# An antibody Fv against the toxin RelE: interface review

## The starting design and how it sits

The starting design is an antibody Fv that sits across a helix-and-loop surface of the addiction module toxin RelE, from Pseudomonadota.

Target sequence: MHIISRTKILQAQRDFTDCSGALEQWYRLTKRVQWQNFAEVKACFPAVDKVGDKYVFDVGGNKLRLIAAIHFNTGKVFVRAVMTHKAYDRGDWK

Starting Fv: VH: EVQLVESGGGVVQPGRSLRLSCAASEFTSDLYLDHWVRQAPGKGLEWVALIFEFINFIYYADSVKGRFTISRDNSKNTLYLQMNSLRAEDTAVYYCARWQLRVSPDDYPSEVWGQGTTVTVSS VL: EIVMTQSPAFMSATPGDKVNISCKASQDIGVFVNWYQQKPGEAAIFIIQEANKLQPGISPRFSGSGYGTDFTLTINNIESEDAAYYFCLQILHLPRTFGGGTKVEIK

This is the structural model for those sequences.
């Protein structure tokens, strides 16, 4: 997938240093694959959830939520936000 | 095309151990999921375990969790299933299967199965 | 875990028939069901991906349909070599779960 953008991942790695390795792993795997549907995403990240038109990844052993839009037809992943699970539960990503 | 060949099946007593092997005929992309699936005599297929080594992910069916261990030796291109504390209900033909992840838009997803190896657990 | 209910368990067909095999999922799984053919003593063969995607090298007499919870494998103009066990598999959630299988015999 073409990830838009690495800048948001780098910023999240600085903001959440204890999850930096998990965010790097998410980035490296996602960059290598060409998902065509949700089942392929879930094969790579079994805890991923689809909420409306967004995909919510569990990163760092349930510490973070990475929220993305995925355009399967163009092979693009748009990183919308990375936040704590508490911030996510409050609906701060909406 | 990848071919998978299982070995290591046999007749063992309850409580004993057995290790199954699944040799792959060629190397592919490092992005694949390997599975063990079994079929008891006169019954349907049961999914047993999976390994996705790239992310260090392993998952077991509840029926085998704590007794079976899935692993790989990449230098031998071989998948293993270590089966401990075997029970009569573990009697089955065991298949390995490989699902290749898509790494380019032109990839066709493929899943290949071995011919199976028979494990019989009886006293 | 998702239960896949497959029917019929057995059927007998005459060469040239159209055969339908049903799988029902206990919850919505979108298109995320695969179909397999298994002849006695042989490895299962992957025939249909994601409800309706025919695999390369599989006869176009095979087709799949369905969405959500109800899925169908169709064999048009059935031939004697199609005598086999057929299974569905849901691929969306862990553990992956199989249907109980359908034995197809040809008269």
């Amino acid at each position: 997938m073409h990830i838009i953008s690495r800048t948001k991942i780098l910023q999240a790695q600085r903001d959440f240093t204890d999850c930096s390795g998990a965010l790097e792993q998410w980035y490296r795997l996602t960059k290598r694959v060409q998902w065509q549907n949700f089942a392929e995403v879930k094969a790579c990240f079994p805890a991923v959830d689809k909420v409306g038109d967004k995909y919510v990844f569990d990163v760092g052993g349930n510490k973070l939520r990475l929220i993305a839009a995925i355009h399967f037809n163009t092979g693009k992943v748009f990183v919308r936000a990375v936040m704590t699970h508490k911030a996510y539960d409050r609906g701060d990503w909406k | 095309e990848v071919q998978l060949v299982e070995s290591g099946g046999g007749v063992v007593q309850p409580g004993r151990s057995l290790r199954l092997s699944c040799a792959a005929s060629e190397f592919t992309s490092d992005l694949y999921l390997d599975h063990w699936v079994r079929q008891a005599p006169g019954k349907g297929l049961e999914w047993v375990a999976l390994i996705f080594e790239f992310i260090n992910f392993i998952y077991y069916a509840d029926s085998v969790k704590g007794r079976f261990t899935i692993s790989r030796d990449n230098s031998k291109n071989t998948l293993y299933l270590q089966m401990n504390s075997l029970r009569a209900e573990d009697t089955a033909v065991y298949y390995c299967a490989r699902w290749q992840l898509r790494v380019s838009p032109d990839d066709y997803p493929s899943e290949v199965w071995g011919q199976g190896t028979t494990v019989t657990v009886s006293s | 875990e998702i239960v896949m209910t497959q029917s019929p368990a057995f059927m007998s067909a005459t060469p040239g028939d159209k055969v339908n095999i049903s799988c029902k999922a206990s919850q919505d799984i979108g298109v995320f069901v695969n179909w397999y053919q298994q002849k006695p003593g042989e490895a299962a063969i992957f025939i249909i991906q994601e409800a309706n995607k025919l695999q390369p090298g599989i006869s176009p007499r095979f087709s799949g349909s369905g969405y959500g919870t109800d899925f169908t494998l169709t064999i048009n103009n059935i031939e004697s070599e199609d005598a086999a066990y057929y299974f569905c598999l849901q691929i969306l959630h862990l553990p992956r779960t199989f249907g109980g299988g359908t034995k197809v015999e040809i008269k």

All structures and effects described here are computed predictions, with no binding measurements behind them. H: and L: mark the binder's heavy and light chains, and target residues have no prefix. Numbering is sequential along each chain and follows no antibody scheme.

CDR-H2 lays hydrophobic side chains over L29, C44 and P46, while CDR-H1 reaches R32 and A43. CDR-H3 follows the target loop around Q34 and also meets E40, A43 and C44. The light chain covers N37, F38, A39, K42 and P46.

## The L29 helix and the Q34 loop

The first variant combines H:F52K and H:F54L. Both phenylalanines rest on L29, and H:F52 also touches C44. The calculation strongly disfavors the pair, so the starting design remains the parent, the best design so far. No reliable pose emerges. Burying a lysine in a hydrophobic patch is a plausible cause, though the second swap may contribute.

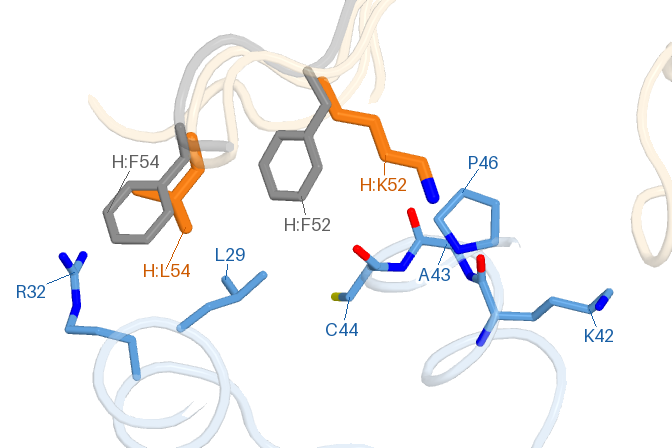
H:F52K and H:F54L laid onto the parent's pose near L29, C44 and P46, with old side chains gray, new ones orange and target residues blue. Here and below, any dashes link polar atoms that lie close in one sampled model; some don't hold up in repeat predictions, and the text doesn't count them.

H:V103T changes a valine that only grazes R32, V33 and Q34. Predicted affinity is higher, and this variant becomes the parent. Threonine makes the same marginal contacts, so they do not explain the gain. A hydroxyl on a similarly shaped side chain may suit this polar edge.

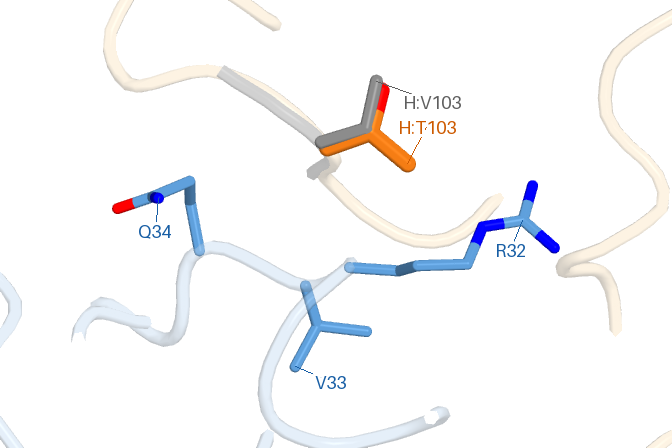
H:V103T beside R32, V33 and Q34.

Next come H:L31T and H:R102I. The leucine lies against L29 and R32. The arginine pairs its backbone with that of Q34, leans on Q34 and Q36, and forms a salt bridge with E40. Together the swaps are expected to hurt badly, and neither is kept. The pose becomes uncertain, perhaps because short, branched side chains cannot span the same surface and isoleucine offers E40 no charge.

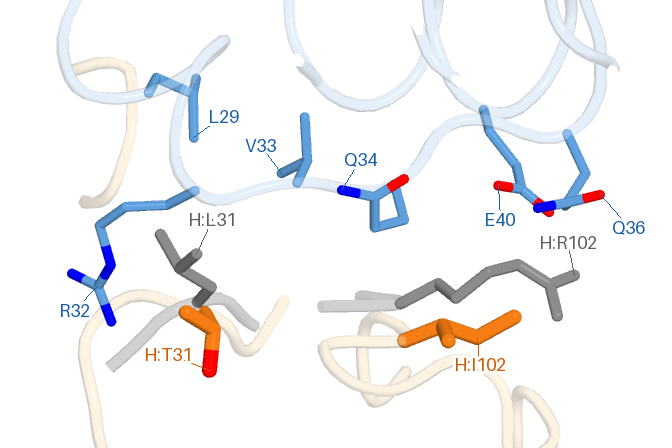
H:R102I and H:L31T laid onto the parent's pose, with L29, R32, Q34, Q36 and E40.

A broader variant carries H:D30R, H:F54Y, H:S104T and L:L94P. In the parent, H:D30 pairs with the charge of R32, and H:F54 touches L29 and makes a backbone hydrogen bond to Q25. H:S104 brushes Q34, and L:L94 covers P46. Predicted affinity is far lower, and the parent stands. The Fv cannot be placed with confidence. Repulsion between the new arginine and R32, or a proline distorting CDR-L3, could be responsible, but no swap is isolated.

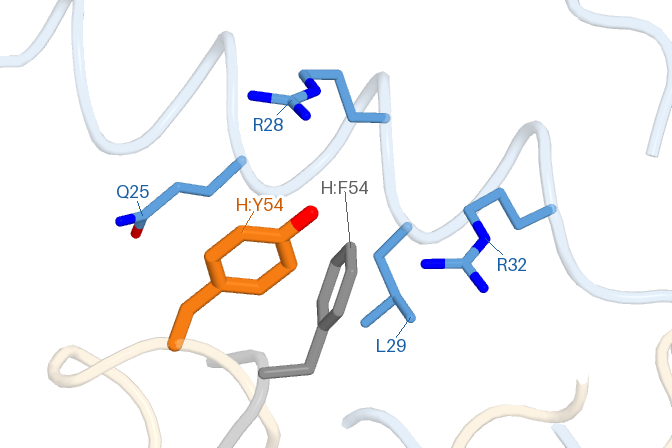
H:F54Y with Q25, R28, L29 and R32.

## The helix from F38 to C44

H:W99Y and L:F32L replace a tryptophan on A43 and a phenylalanine on N37, F38 and A39. The calculation favors this variant, and both swaps carry forward. H:Y99 still meets A43, while L:L32 covers F38, A39 and K42. H:L101 gains V33 and A43, and H:I55 gains F45. The hydrogen bonds from H:F54 to Q25 and from L:E50 to N37 disappear, but so does a close approach between the like charges of L:E50 and E40. The smaller side chains may jointly let the Fv settle more comfortably.

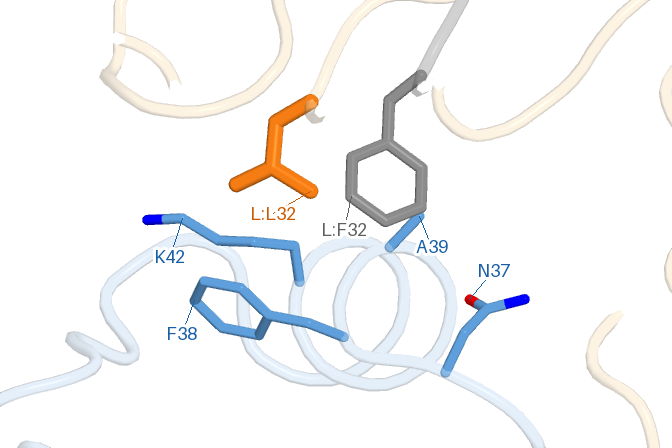
L:F32L beside N37, F38, A39 and K42.

In CDR-L3, L:L92N accompanies L:R96Y. The leucine has a backbone hydrogen bond to K42, and the arginine skims K42, A43 and P46. The pair is expected to help and joins the parent. L:N92 keeps the bond, and L:Y96 only brushes K42 and P46. Elsewhere H:F54 picks up R28, while H:I55 leaves F45 and H:L101 leaves A43. Removing a positive charge near K42 may be the benefit, although the asparagine could share the credit.

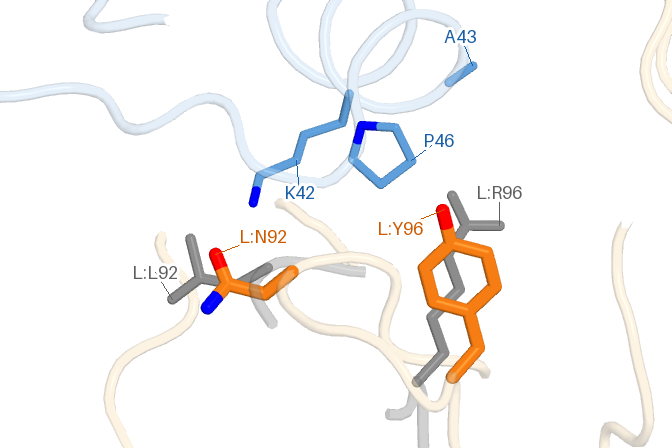
L:L92N and L:R96Y near K42, A43 and P46.

## CDR-H1 and the R32 edge

H:D34E lengthens an acidic residue that has no consistent contact with the target. Predicted affinity is essentially unchanged, and the parent keeps its aspartate. Glutamate finds no steady partner either, which probably explains the indifference.

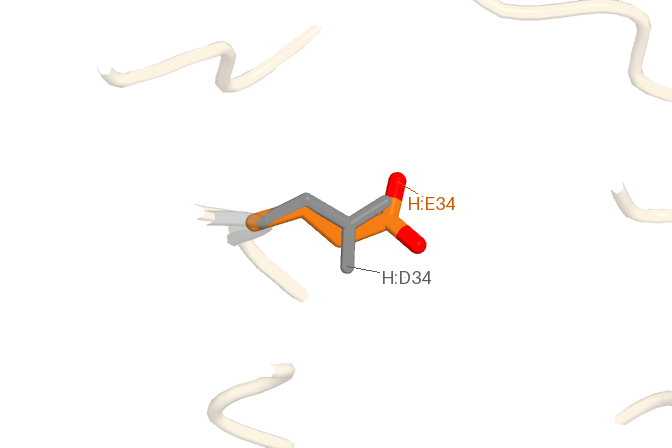
H:D34E, with no target residue near enough to draw.

H:L31Y and L:N92H alter the leucine resting on R32 and the asparagine whose backbone bonds to K42. The calculation disfavors the variant, and it is set aside. The tyrosine reaches L29 and hydrogen-bonds to R32, and the histidine preserves the K42 bond. H:D30 loses its salt bridge, and H:R102 trades its Q36 hydrogen bond for one to the Q34 backbone. The larger ring may disturb its neighbors, so new local contacts need not improve the whole interface.

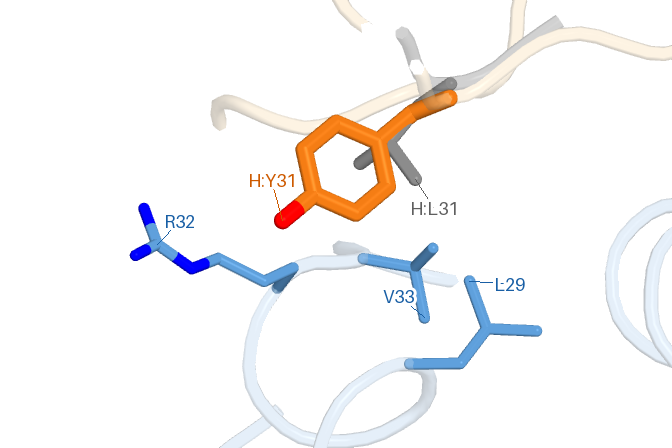
H:L31Y beside L29, R32 and V33.

## The surface around N37, E40 and A43

L:L32Y and L:K53Q replace the leucine on F38, A39 and K42 and a lysine lying against N37. Predicted affinity drops sharply, leaving the parent in place. The tyrosine touches the same residues, and the glutamine hydrogen-bonds to N37. However, hydrogen bonds vanish from H:R102 and the H:P105 backbone to Q36, and from L:E50 to the F38 backbone. One reading is that a bulky ring at L:32 pushes nearby loops out of position.

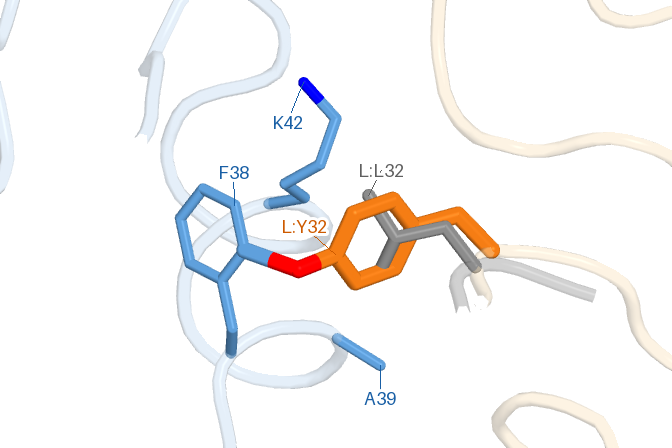
L:L32Y against F38, A39 and K42.

Another variant pairs H:R102Y with L:L32M. The arginine lies along Q34, Q36 and E40, with polar bonds to each, and the leucine covers F38, A39 and K42. This combination is strongly disfavored by the calculation and is dropped. Both new residues retain the packing, and H:Y102 keeps the Q34 backbone pairing, but the E40 salt bridge and Q36 hydrogen bond are gone. H:P105 also loses Q34 and Q36, and H:P109 loses E40. The missing charge may loosen CDR-H3 as a whole.

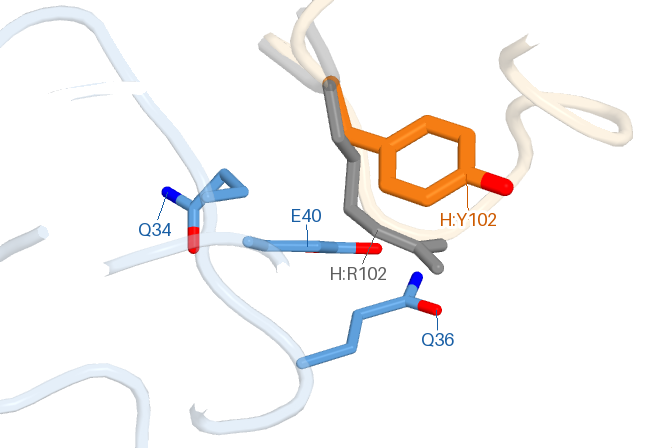
H:R102Y with Q34, Q36 and E40.

H:R102Y is then combined with L:Y96L, replacing the same arginine and a tyrosine at the fringe of K42 and P46. Predicted affinity is much lower, and the parent is retained. The salt bridge and Q36 hydrogen bonds again disappear, H:P109 leaves E40, and L:L96 makes no lasting contact. Similar losses with different partner swaps point to the arginine's removal as the likely cause, though it is not tested alone.

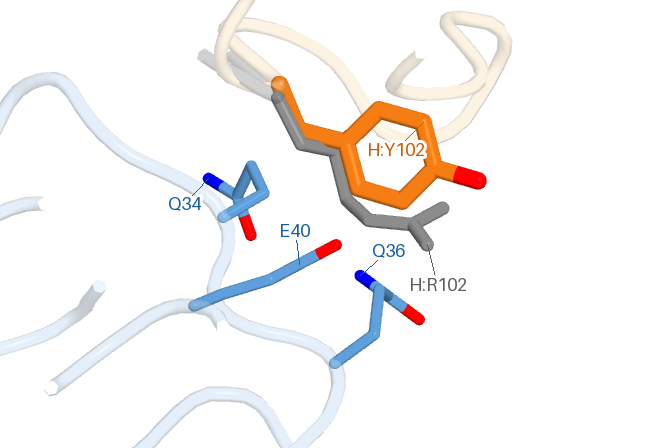
H:R102Y in this variant, beside Q34, Q36 and E40.

H:D30Y and H:Y99L change the aspartate paired with R32 and the tyrosine on A43. They are expected to hurt and are not adopted. H:Y30 has no stable target contact, and H:L99 scarcely reaches A43. H:R102 gains a hydrogen bond to the Q34 backbone but stops packing against E40. Leucine may be too small to fill the space over A43, though the swaps' effects cannot be separated.

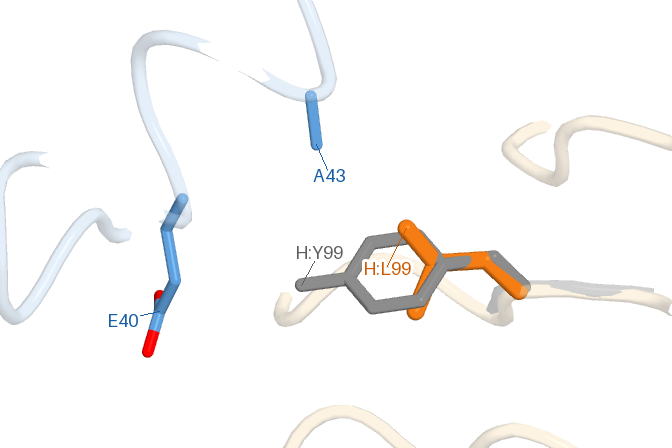
H:Y99L near E40 and A43.

The next variant brings together H:L33I, H:P109V, L:V31S and L:K53T. Beforehand, H:L33 grazes A43, H:P109 rests on E40, L:K53 lies against N37, and L:V31 has no regular partner. Predicted affinity rises, and all four swaps enter the parent. H:I33 now sits against A43 and H:V109 keeps E40, while neither new light-chain residue holds a target contact. L:E50 gains packing on F38, and H:R102 loses its Q36 hydrogen bond. A closer fit over A43 is one possible explanation.

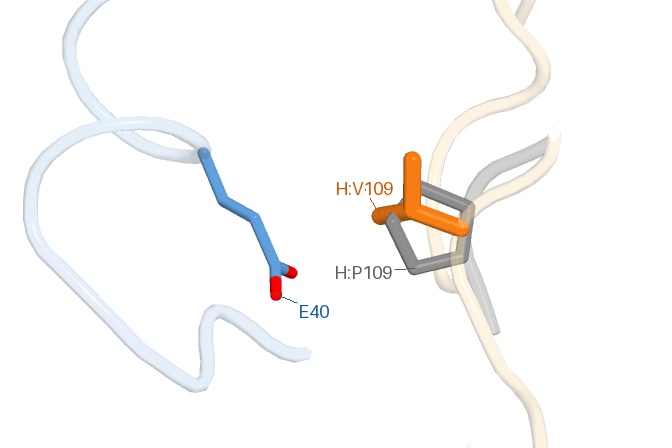
H:P109V beside E40.

## The charged contacts at R32 and E40

H:D30N and L:Y96V replace the salt-bridge partner of R32 and a tyrosine just touching P46. The calculation shows no clear preference, so the parent stays. The asparagine only brushes R32, and the valine has no steady contact. Unless the swaps offset each other, neither that salt bridge nor the ring at L:96 seems to contribute much.

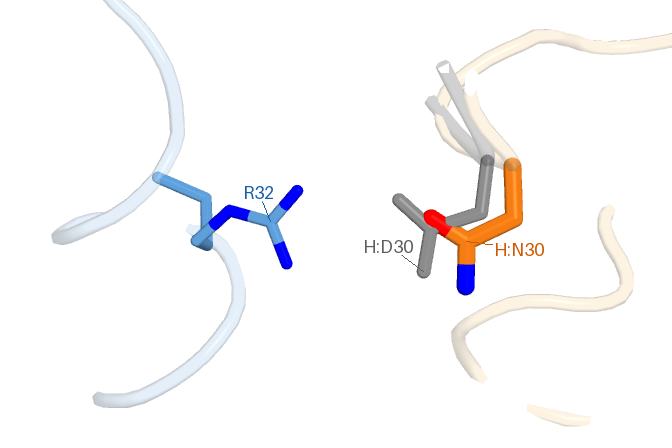
H:D30N beside R32.

H:D30S, H:I33T, H:R102G and L:I91D are made together. The old residues meet, in turn, R32, A43, the Q34/Q36/E40 patch and A39. The set is expected to hurt severely and is discarded. No dependable pose is available to interpret. Plausibly, glycine removes the CDR-H3 anchor while threonine and aspartate put polar groups against nonpolar alanines.

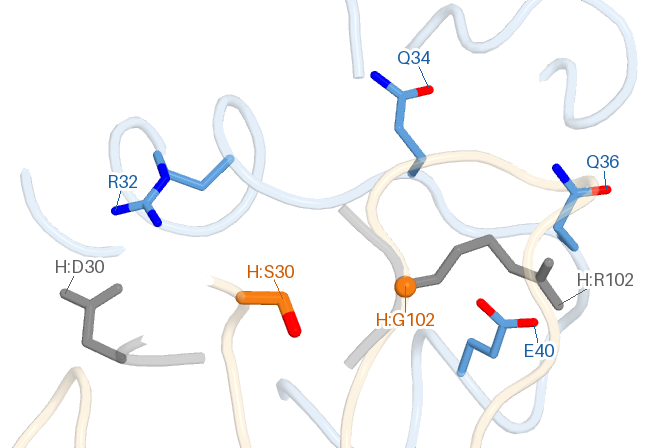
H:R102G and H:D30S laid onto the parent's pose, with R32, Q34, Q36 and E40.

## The whole interface

The best design carries H:L33I, H:W99Y, H:V103T, H:P109V, L:V31S, L:F32L, L:K53T, L:L92N and L:R96Y. The calculation favors it by a wide margin over the start and models its interface confidently.

Final Fv: VH: EVQLVESGGGVVQPGRSLRLSCAASEFTSDLYIDHWVRQAPGKGLEWVALIFEFINFIYYADSVKGRFTISRDNSKNTLYLQMNSLRAEDTAVYYCARYQLRTSPDDYVSEVWGQGTTVTVSS VL: EIVMTQSPAFMSATPGDKVNISCKASQDIGSLVNWYQQKPGEAAIFIIQEANTLQPGISPRFSGSGYGTDFTLTINNIESEDAAYYFCLQINHLPYTFGGGTKVEIK

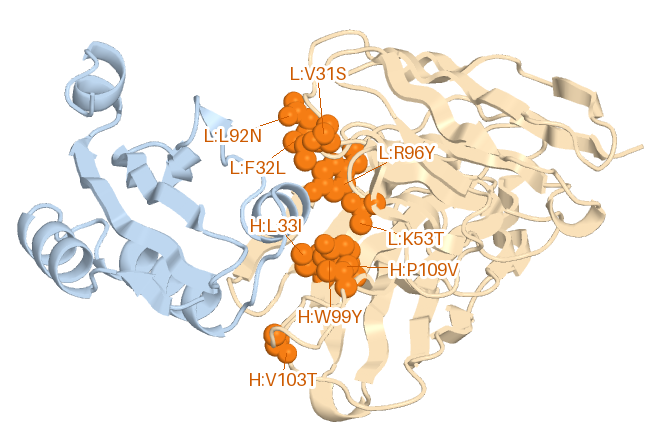
The final complex, with RelE pale blue, the Fv pale orange and side chains that differ from the start as orange spheres.

Most swaps are tested in groups, so preferences at single positions are inferences. The predictions most consistently favor arginine at H:102, lying along Q34 and Q36 and pairing with E40. They also favor hydrophobic cover for L29 and C44, supplied by H:F52 and H:F54. Along the next helix, the preferred combination is isoleucine at H:33 and tyrosine at H:99 over A43, with leucine at L:32 and isoleucine at L:91 over A39. Threonine is preferred to valine at H:103.

There appears to be latitude for asparagine at H:30, glutamate at H:34 and valine at L:96. The predictions argue against removing H:R102, placing charges on the hydrophobic patches, shrinking H:99 to leucine, or putting aromatic bulk at H:31 or L:32.